Interviewer: The target is an ArsA HSP20-like domain-containing protein from Thermoprotei.

Target sequence: MYQIERIEKHQYEDIYTLSLSENKTKISVEIPAVLFEDLDIDPLKVSKAEVLVSGEKPDLELWDVVLRATVFDIKKEDDIETIYASAGGLQIRIRNPKSRELMKSEKIYIALKFKTRKA

Starting binder: MSVEELVGRLRKQQLKNIFGEPVDEEEVEELYEELLEIAEEENDEELKIEVKGMYYNFKKDGIIHVR

Predicted complex (target, then binder):
């Protein structure tokens, strides 16, 4: 279960950037705002998310959103590796990935299931 | 033309691609090349990553499921 550290809306575009963390792994993902409308989810009330990052296509029915992305860069700084991927232009960054097998994949899937905070 | 304006134009084409609208592919290629050149000349690694990530021609990529 990933904690939502921050949700930012881009000032000039209708896209949210979600910053998520679980242990030492940090994920940044861009999600178009219209998807939250389609899901009937208030992005400002999202506190946690289930996240799967996989080289194999997941069971779509289990997830709120599934992205397919191409890895276009991997950088290592201070012994920390960061995967940079794009899902048709939506930017995804995975810092300190849990699986080294992701480091070898050209295509990855990012699946998310949002958890909202109750009032 | 500013870097911010060029990025905005490329992002607009990228969003069209994501939602299945027609994309001006010539404009995308021109913007990509110009922004990469600027990023290389200024040694701006963050801009380079941003521009590469917005390049829409990664085949069959994008949103494949919304519940």
């Amino acid at each position: 279960m990933y904690q939502i550290e921050r949700i930012e809306k881009h000032q000039y575009e209708d896209i949210y950037t979600l910053s998520l963390s679980e242990n030492k792994t940090k994920i940044s993902v861009e999600i178009p705002a219209v998807l939250f409308e389609d899901l009937d989810i208030d992005p400002l009330k999202v506190s946690k998310a289930e996240v799967l990052v996989s080289g194999e296509k997941p069971d779509l029915e289990l997830w709120d959103v599934v992205l397919r992305a191409t890895v276009f860069d991997i950088k290592k700084e201070d012994d920390i590796e960061t995967i940079y991927a794009s899902a048709g232009g939506l930017q995804i960054r995975i810092r300190n990935p849990k699986s080294r097998e992701l480091m070898k994949s050209e295509k990855i899937y990012i699946a998310l299931k949002f958890k909202t905070r109750k009032a | 033309m500013s870097v911010e304006e060029l990025v905005g134009r490329l992002r607009k084409q990228q969003l069209k691609n994501i939602f299945g609208e027609p994309v001006d592919e010539e404009e995308v290629e021109e913007l990509y090349e110009e922004l990469l050149e600027i990023a290389e000349e200024e040694n701006d690694e963050e801009l380079k990553i941003e521009v590469k990530g917005m390049y829409y021609n990664f085949k069959k990529d994008g949103i494949i499921h919304v519940r």

Designer: Everything said here about structure and binding comes from computational prediction, not measurement.

Interviewer: What does E45D do to the binder?

Designer: E45, in helix 3, forms a salt bridge with the target's K75 and sits near its like-charged D73. Predicted binding is essentially unchanged, so the starting design stays. The shorter aspartate makes no steady contact, and losing an attraction and a repulsion together may even out.

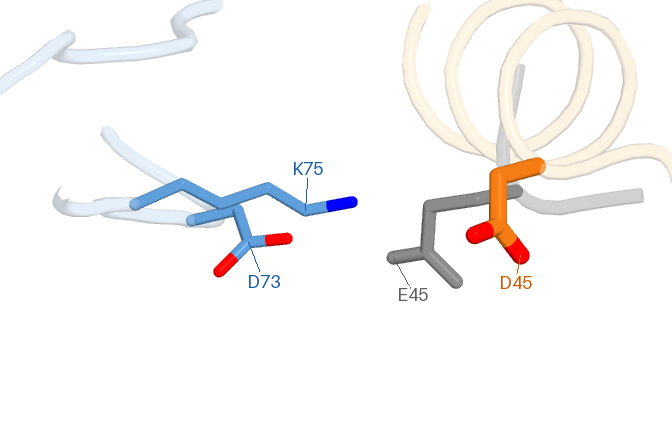
E45D beside the target's D73 and K75, with the old side chain gray, the new one orange and target residues blue. Dashes in these pictures mark polar contacts in a single prediction; a bond that most other predictions lack is treated as absent in the text.

Interviewer: What about G53Y/M54Y, in the same helix?

Designer: G53 makes a backbone hydrogen bond to the target's S86, and M54 grazes its G89 and Q91. The pair is predicted to diminish binding. No reliable pose emerges, so crowding by the rings is only a guess.

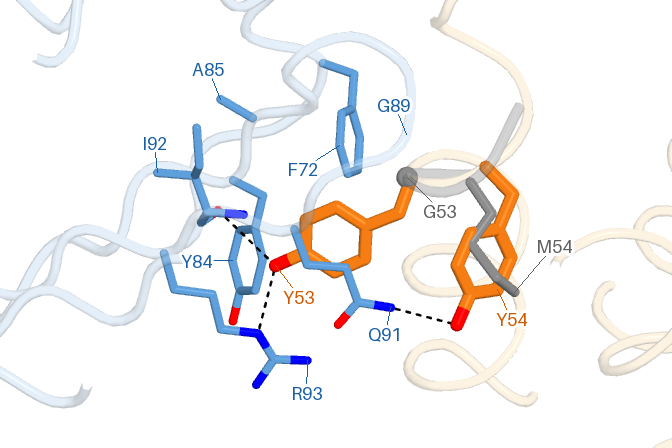
G53Y/M54Y with the target's F72, Y84, G89 and Q91.

Interviewer: And Q14V/K60D?

Designer: Q14, in helix 1, rests on the target's G89 and hydrogen-bonds to its backbone, while K60, in a loop, skims the target's R68. Predicted binding is much stronger, making this the best design so far. V14 keeps the packing without the hydrogen bond, and D60 remains near that arginine. Valine may suit the glycine surface, and aspartate may relieve repulsion, but neither mutation can take the credit alone.

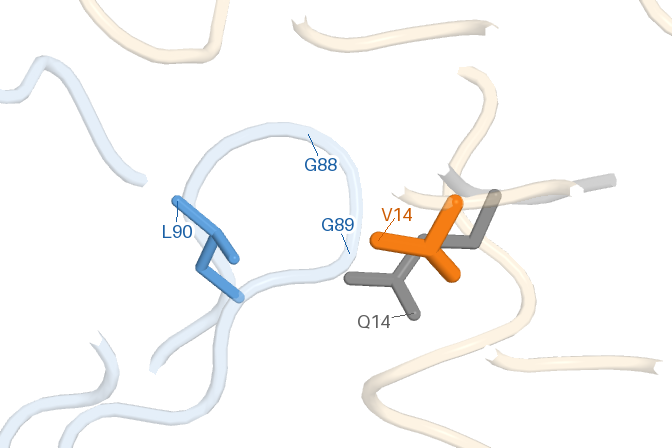
Q14V with the target's G88, G89 and L90.

Interviewer: How does M54L fare on that background?

Designer: M54 has only its light contact with the target's G89 and Q91. Leucine is predicted to diminish binding sharply. It brushes the same residues, while the binder's N17 loses a hydrogen bond to the backbone of the target's G88. Branching may shift the helices, though the contacts hardly explain so large an effect.

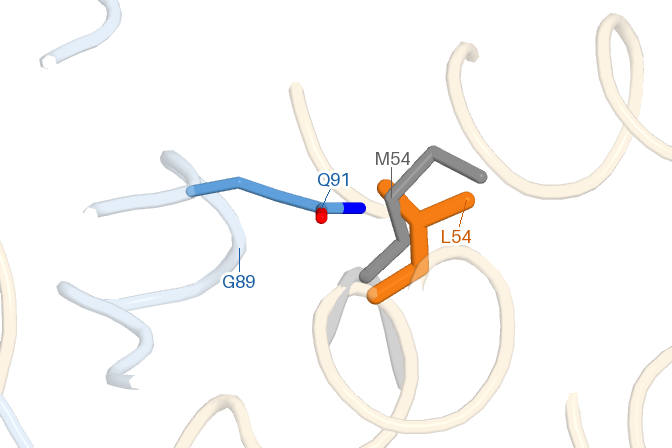
M54L near the target's G89 and Q91.

Interviewer: What happens with E46P/R67E?

Designer: E46, in helix 3, forms a salt bridge with the target's R93. The terminal R67 forms one with the target's D64, along with a backbone hydrogen bond. Predicted binding is weaker. Both bridges vanish, though the backbone bond survives. Lost charge pairing could be responsible, as could proline straining the helix.

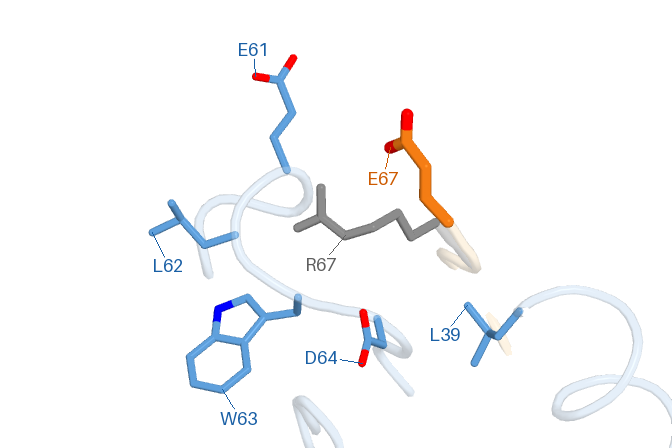
R67E with the target's L39, E61 and D64.

Interviewer: What does the trial of I64E show?

Designer: I64, in the binder's strand, pairs its backbone with the target's V66 and packs against that residue, L60, R68 and Y109. The mutation is predicted to diminish binding. Glutamate gains a salt bridge to the target's K57, but the binder's I63 slips off the target's P32 and L90. A charge probably cannot replace hydrophobic packing here.

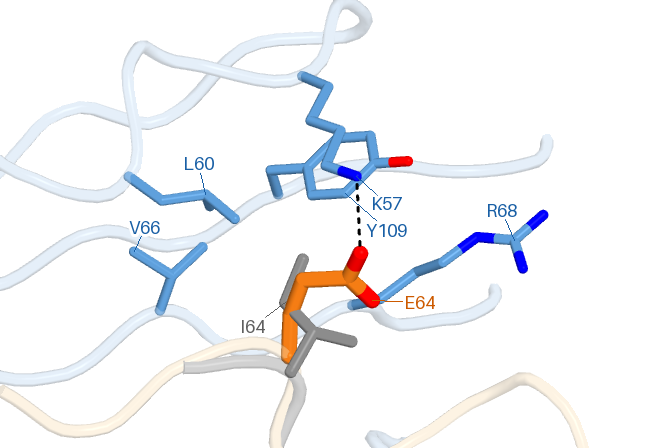
I64E among the target's K57, L60, V66, R68 and Y109.

Interviewer: And the hydrophobic swaps I63M/I64V?

Designer: I63 nestles among the target's P32, L35, L67 and L90, just before I64 and its strand contacts. Predicted binding is far weaker. The model cannot place the binder with confidence, which suggests that shape matters as well as hydrophobicity in at least one position.

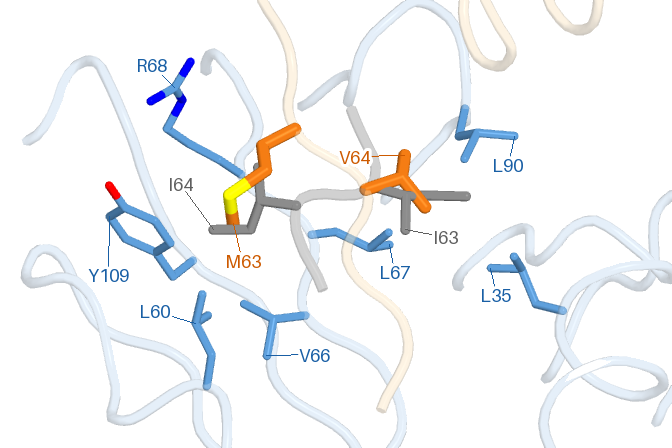
I63M/I64V with the target's L35, L60, V66, L67, L90 and Y109.

Interviewer: What about G53S?

Designer: G53 has no side chain, just its backbone bond to the target's S86. Serine is predicted to diminish binding. It keeps that bond and touches the target's F72 and Q91, but the binder's I49 leaves the target's K75, and its E50 loses a bond to the target's Q91. Even a small side chain may push the helix away.

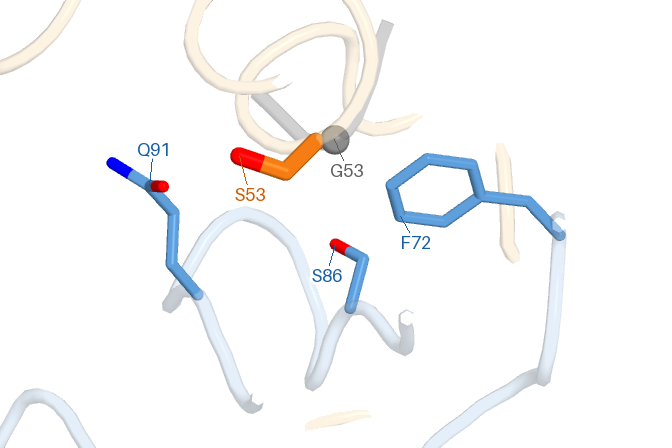
G53S with the target's F72, S86 and Q91.

Interviewer: How does I18M do?

Designer: I18, in helix 1, lies against the target's G88 and L90. With methionine, predicted binding is weaker. Those contacts persist, but the binder's L15 and N17 lose their respective holds on the target's P32 and G88. The stiffer isoleucine may seat the helix better.

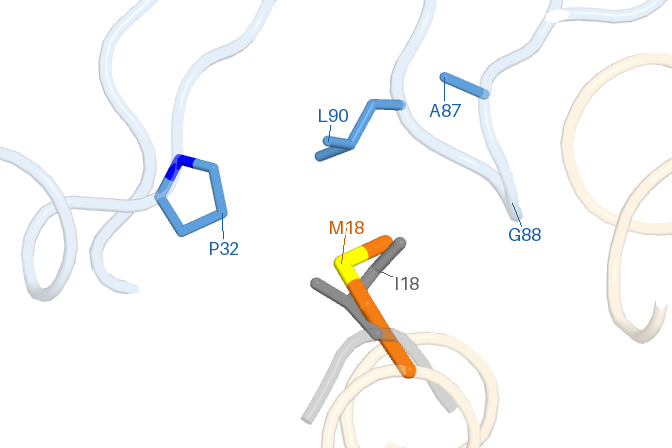
I18M with the target's P32, G88 and L90.

Interviewer: And F19M/V66A?

Designer: F19, in helix 1, covers the target's P32, V34 and L35, while the binder's V66, in the strand, meets the target's L35 and L39. Together they are predicted to diminish binding. M19 retains only V34, and A66 scarcely reaches the leucines, so this hydrophobic patch is probably left underfilled.

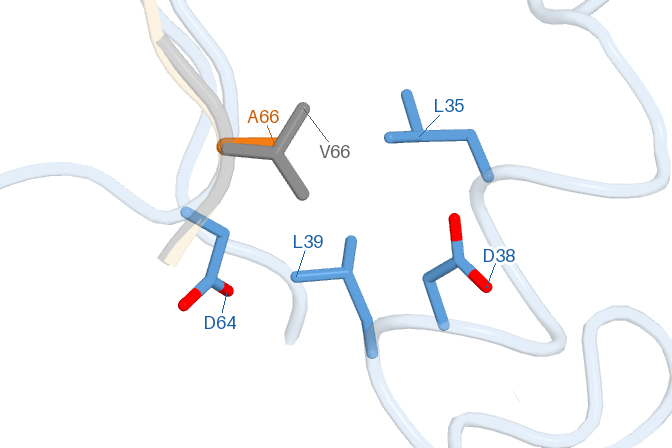
V66A with the target's L35, L39 and D64.

Interviewer: What comes of E46D/V66L?

Designer: These replace the binder's bridge to the target's R93 and its valine against the target's L35 and L39. Predicted binding is weaker. D46 only grazes R93, whereas L66 keeps both leucines and also meets the target's D38. Aspartate may be too short, or leucine too bulky, and this trial cannot tell which.

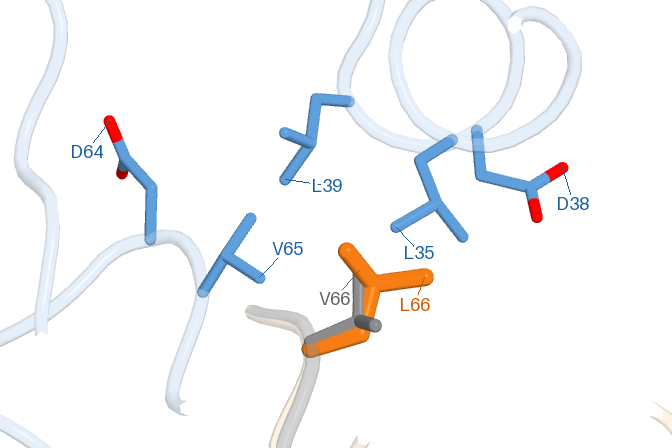
V66L with the target's L35, D38 and L39.

Interviewer: What about K12V/N57M?

Designer: K12, in helix 1, brushes the target's Y12, and N57, in a loop, has no steady contact. The pair is predicted to boost binding and becomes the best design so far. V12 makes no lasting contact, while M57 lightly meets the target's G88 and G89. The binder's Y56 gains a backbone bond with that G89, and its D61 packs against the target's A87, so the loop may be better seated.

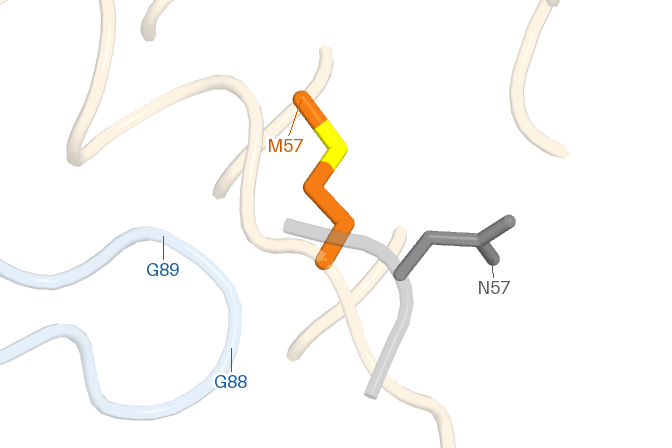
N57M near the target's G88 and G89.

Interviewer: How does E4Y compare?

Designer: E4, early in helix 1, rests against the target's Y12. Predicted binding is about the same, and the mutation is not kept. Tyrosine preserves that contact and adds a hydrogen bond to the target's Q11, perhaps too exposed to matter.

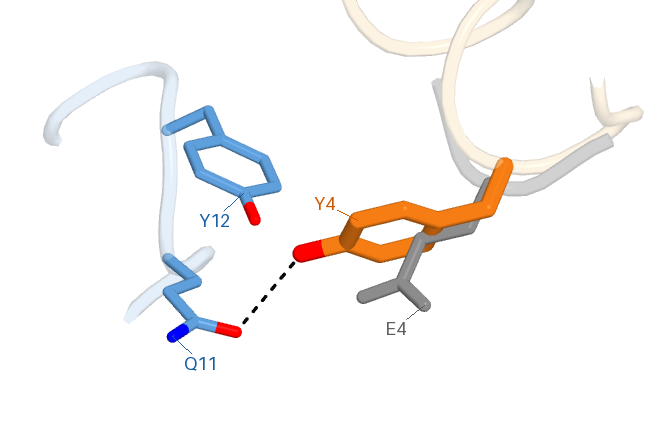
E4Y with the target's Q11 and Y12.

Interviewer: And M54L/H65Y?

Designer: M54 still skims the target's G89 and Q91. H65, in the strand, packs against the target's L60 and V66, pairs with the V66 backbone and hydrogen-bonds to the backbones of L60 and W63. The combination is predicted to diminish binding. Y65 touches the target's E61 but loses the bonds to L60 and W63. That may contribute, although M54L was already unfavorable alone.

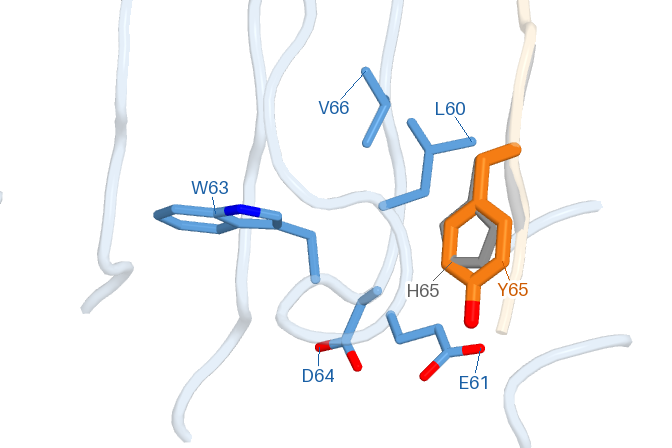
H65Y with the target's L60, E61, W63 and V66.

Interviewer: What does E25D/M57N do?

Designer: E25, in helix 2, has no steady target contact, and M57 lightly touches the target's G88 and G89. Predicted binding is much weaker. D25 makes no contact either, N57 grazes only G88, and the binder's Y56 loses its backbone bond to G89. That bond arrived with methionine, hinting that M57 positions the loop, though D25 could also matter.

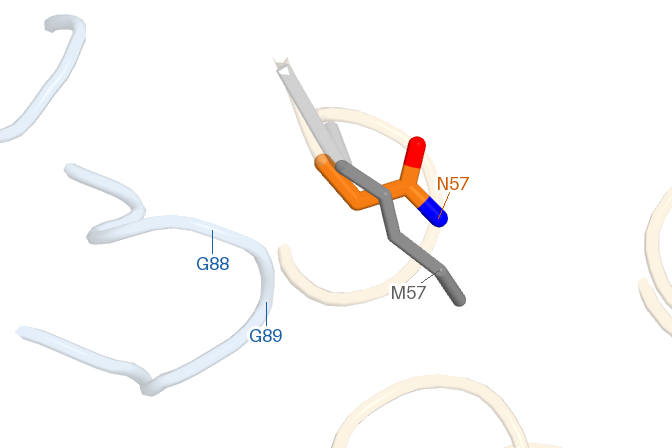
M57N near the target's G88 and G89.

Interviewer: What about D61G?

Designer: D61, in the loop, forms salt bridges with the target's R68 and K107, hydrogen-bonds to its T70, and packs against its R68, A69 and A87. Predicted binding hardly changes, and D61 stays. Glycine gives up those bonds, but the binder's D60 now bridges to the target's R68, possibly compensating.

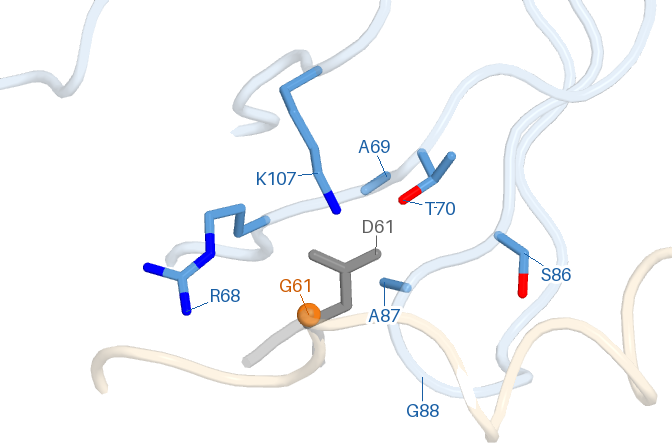
D61G with the target's R68, T70, A87 and K107.

Interviewer: And F58P/I63T?

Designer: F58, in the loop, leans on the target's T70, and I63 fills the patch formed by its P32, L35, L67 and L90. These mutations are predicted to diminish binding greatly. P58 hardly reaches T70, and T63 keeps only L67. A small polar residue probably suits that patch poorly, and proline may also distort the loop.

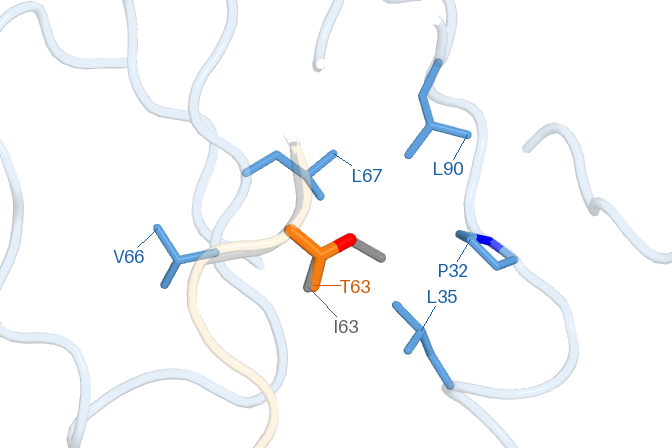
I63T with the target's P32, L35, L67 and L90.

Interviewer: How does Y56I fare?

Designer: Y56, also in the loop, packs against the target's T70 and F72, with backbone bonds to its S86 and G89. Predicted binding is stronger, so this is now the best design so far. Isoleucine keeps F72 and both bonds, trading T70 for packing on S86. Its compact shape may fit more snugly.

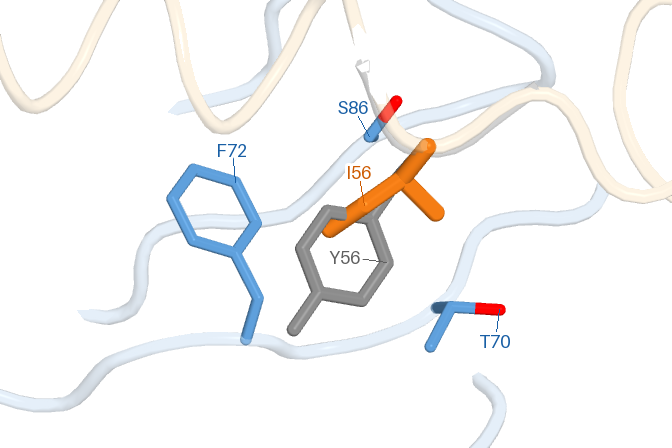
Y56I with the target's T70, F72 and S86.

Interviewer: And F58L?

Designer: F58 rests on the target's T70. Leucine is predicted to diminish binding. It makes no steady contact, and the binder's I56 loses its bond to the target's S86, suggesting that the ring supports the loop.

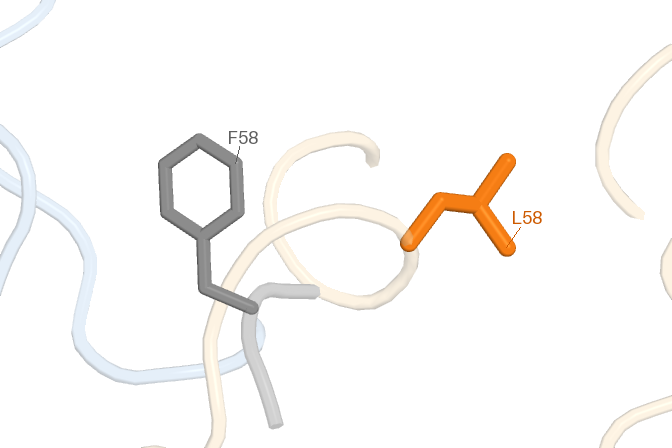
F58L, with the old binder laid onto the new pose and no target residue close enough to draw.

Interviewer: Which design is best overall?

Designer: The one carrying K12V/Q14V/Y56I/N57M/K60D. Its predicted binding is far stronger than at the start, and its interface is modelled with confidence.

Final binder: MSVEELVGRLRVQVLKNIFGEPVDEEEVEELYEELLEIAEEENDEELKIEVKGMYIMFKDDGIIHVR

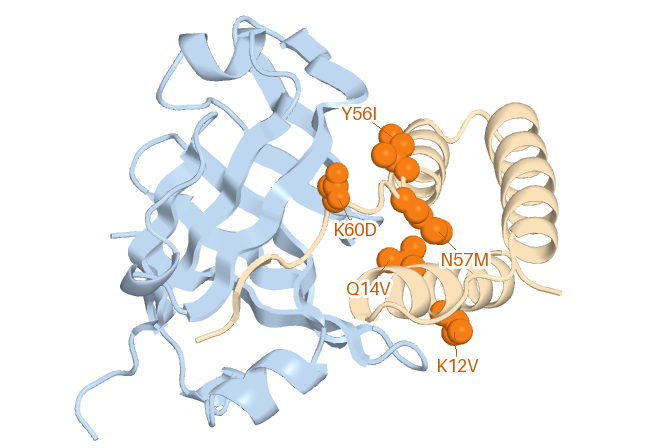
The whole final complex, with the target pale blue, the binder pale orange and side chains that differ from the start as orange spheres.

Interviewer: What does this target want from a binder?

Designer: The predictions favor well-fitted hydrophobic side chains. The binder's F19, I63 and V66 cover the patch around the target's P32, L35 and L39, and its I18 meets the target's L90. The binder's I64 and H65 anchor a strand paired with the target's V66.

Along the target's T70, F72 and S86 to G89, they favor glycine at binder position 53, methionine at 54, isoleucine at 56, an aromatic ring at 58 and probably methionine at 57. V12, V14 and D60 belong to favored combinations, with their separate worth unknown.

The binder's E46 and R67 appear worth keeping opposite the target's R93 and D64, while its positions 4, 45 and 61 tolerate the changes tried. The predictions argue against a side chain at 53, leucine at 54 or 58, a negative charge at 64, and trading hydrophobic fit for an extra polar contact.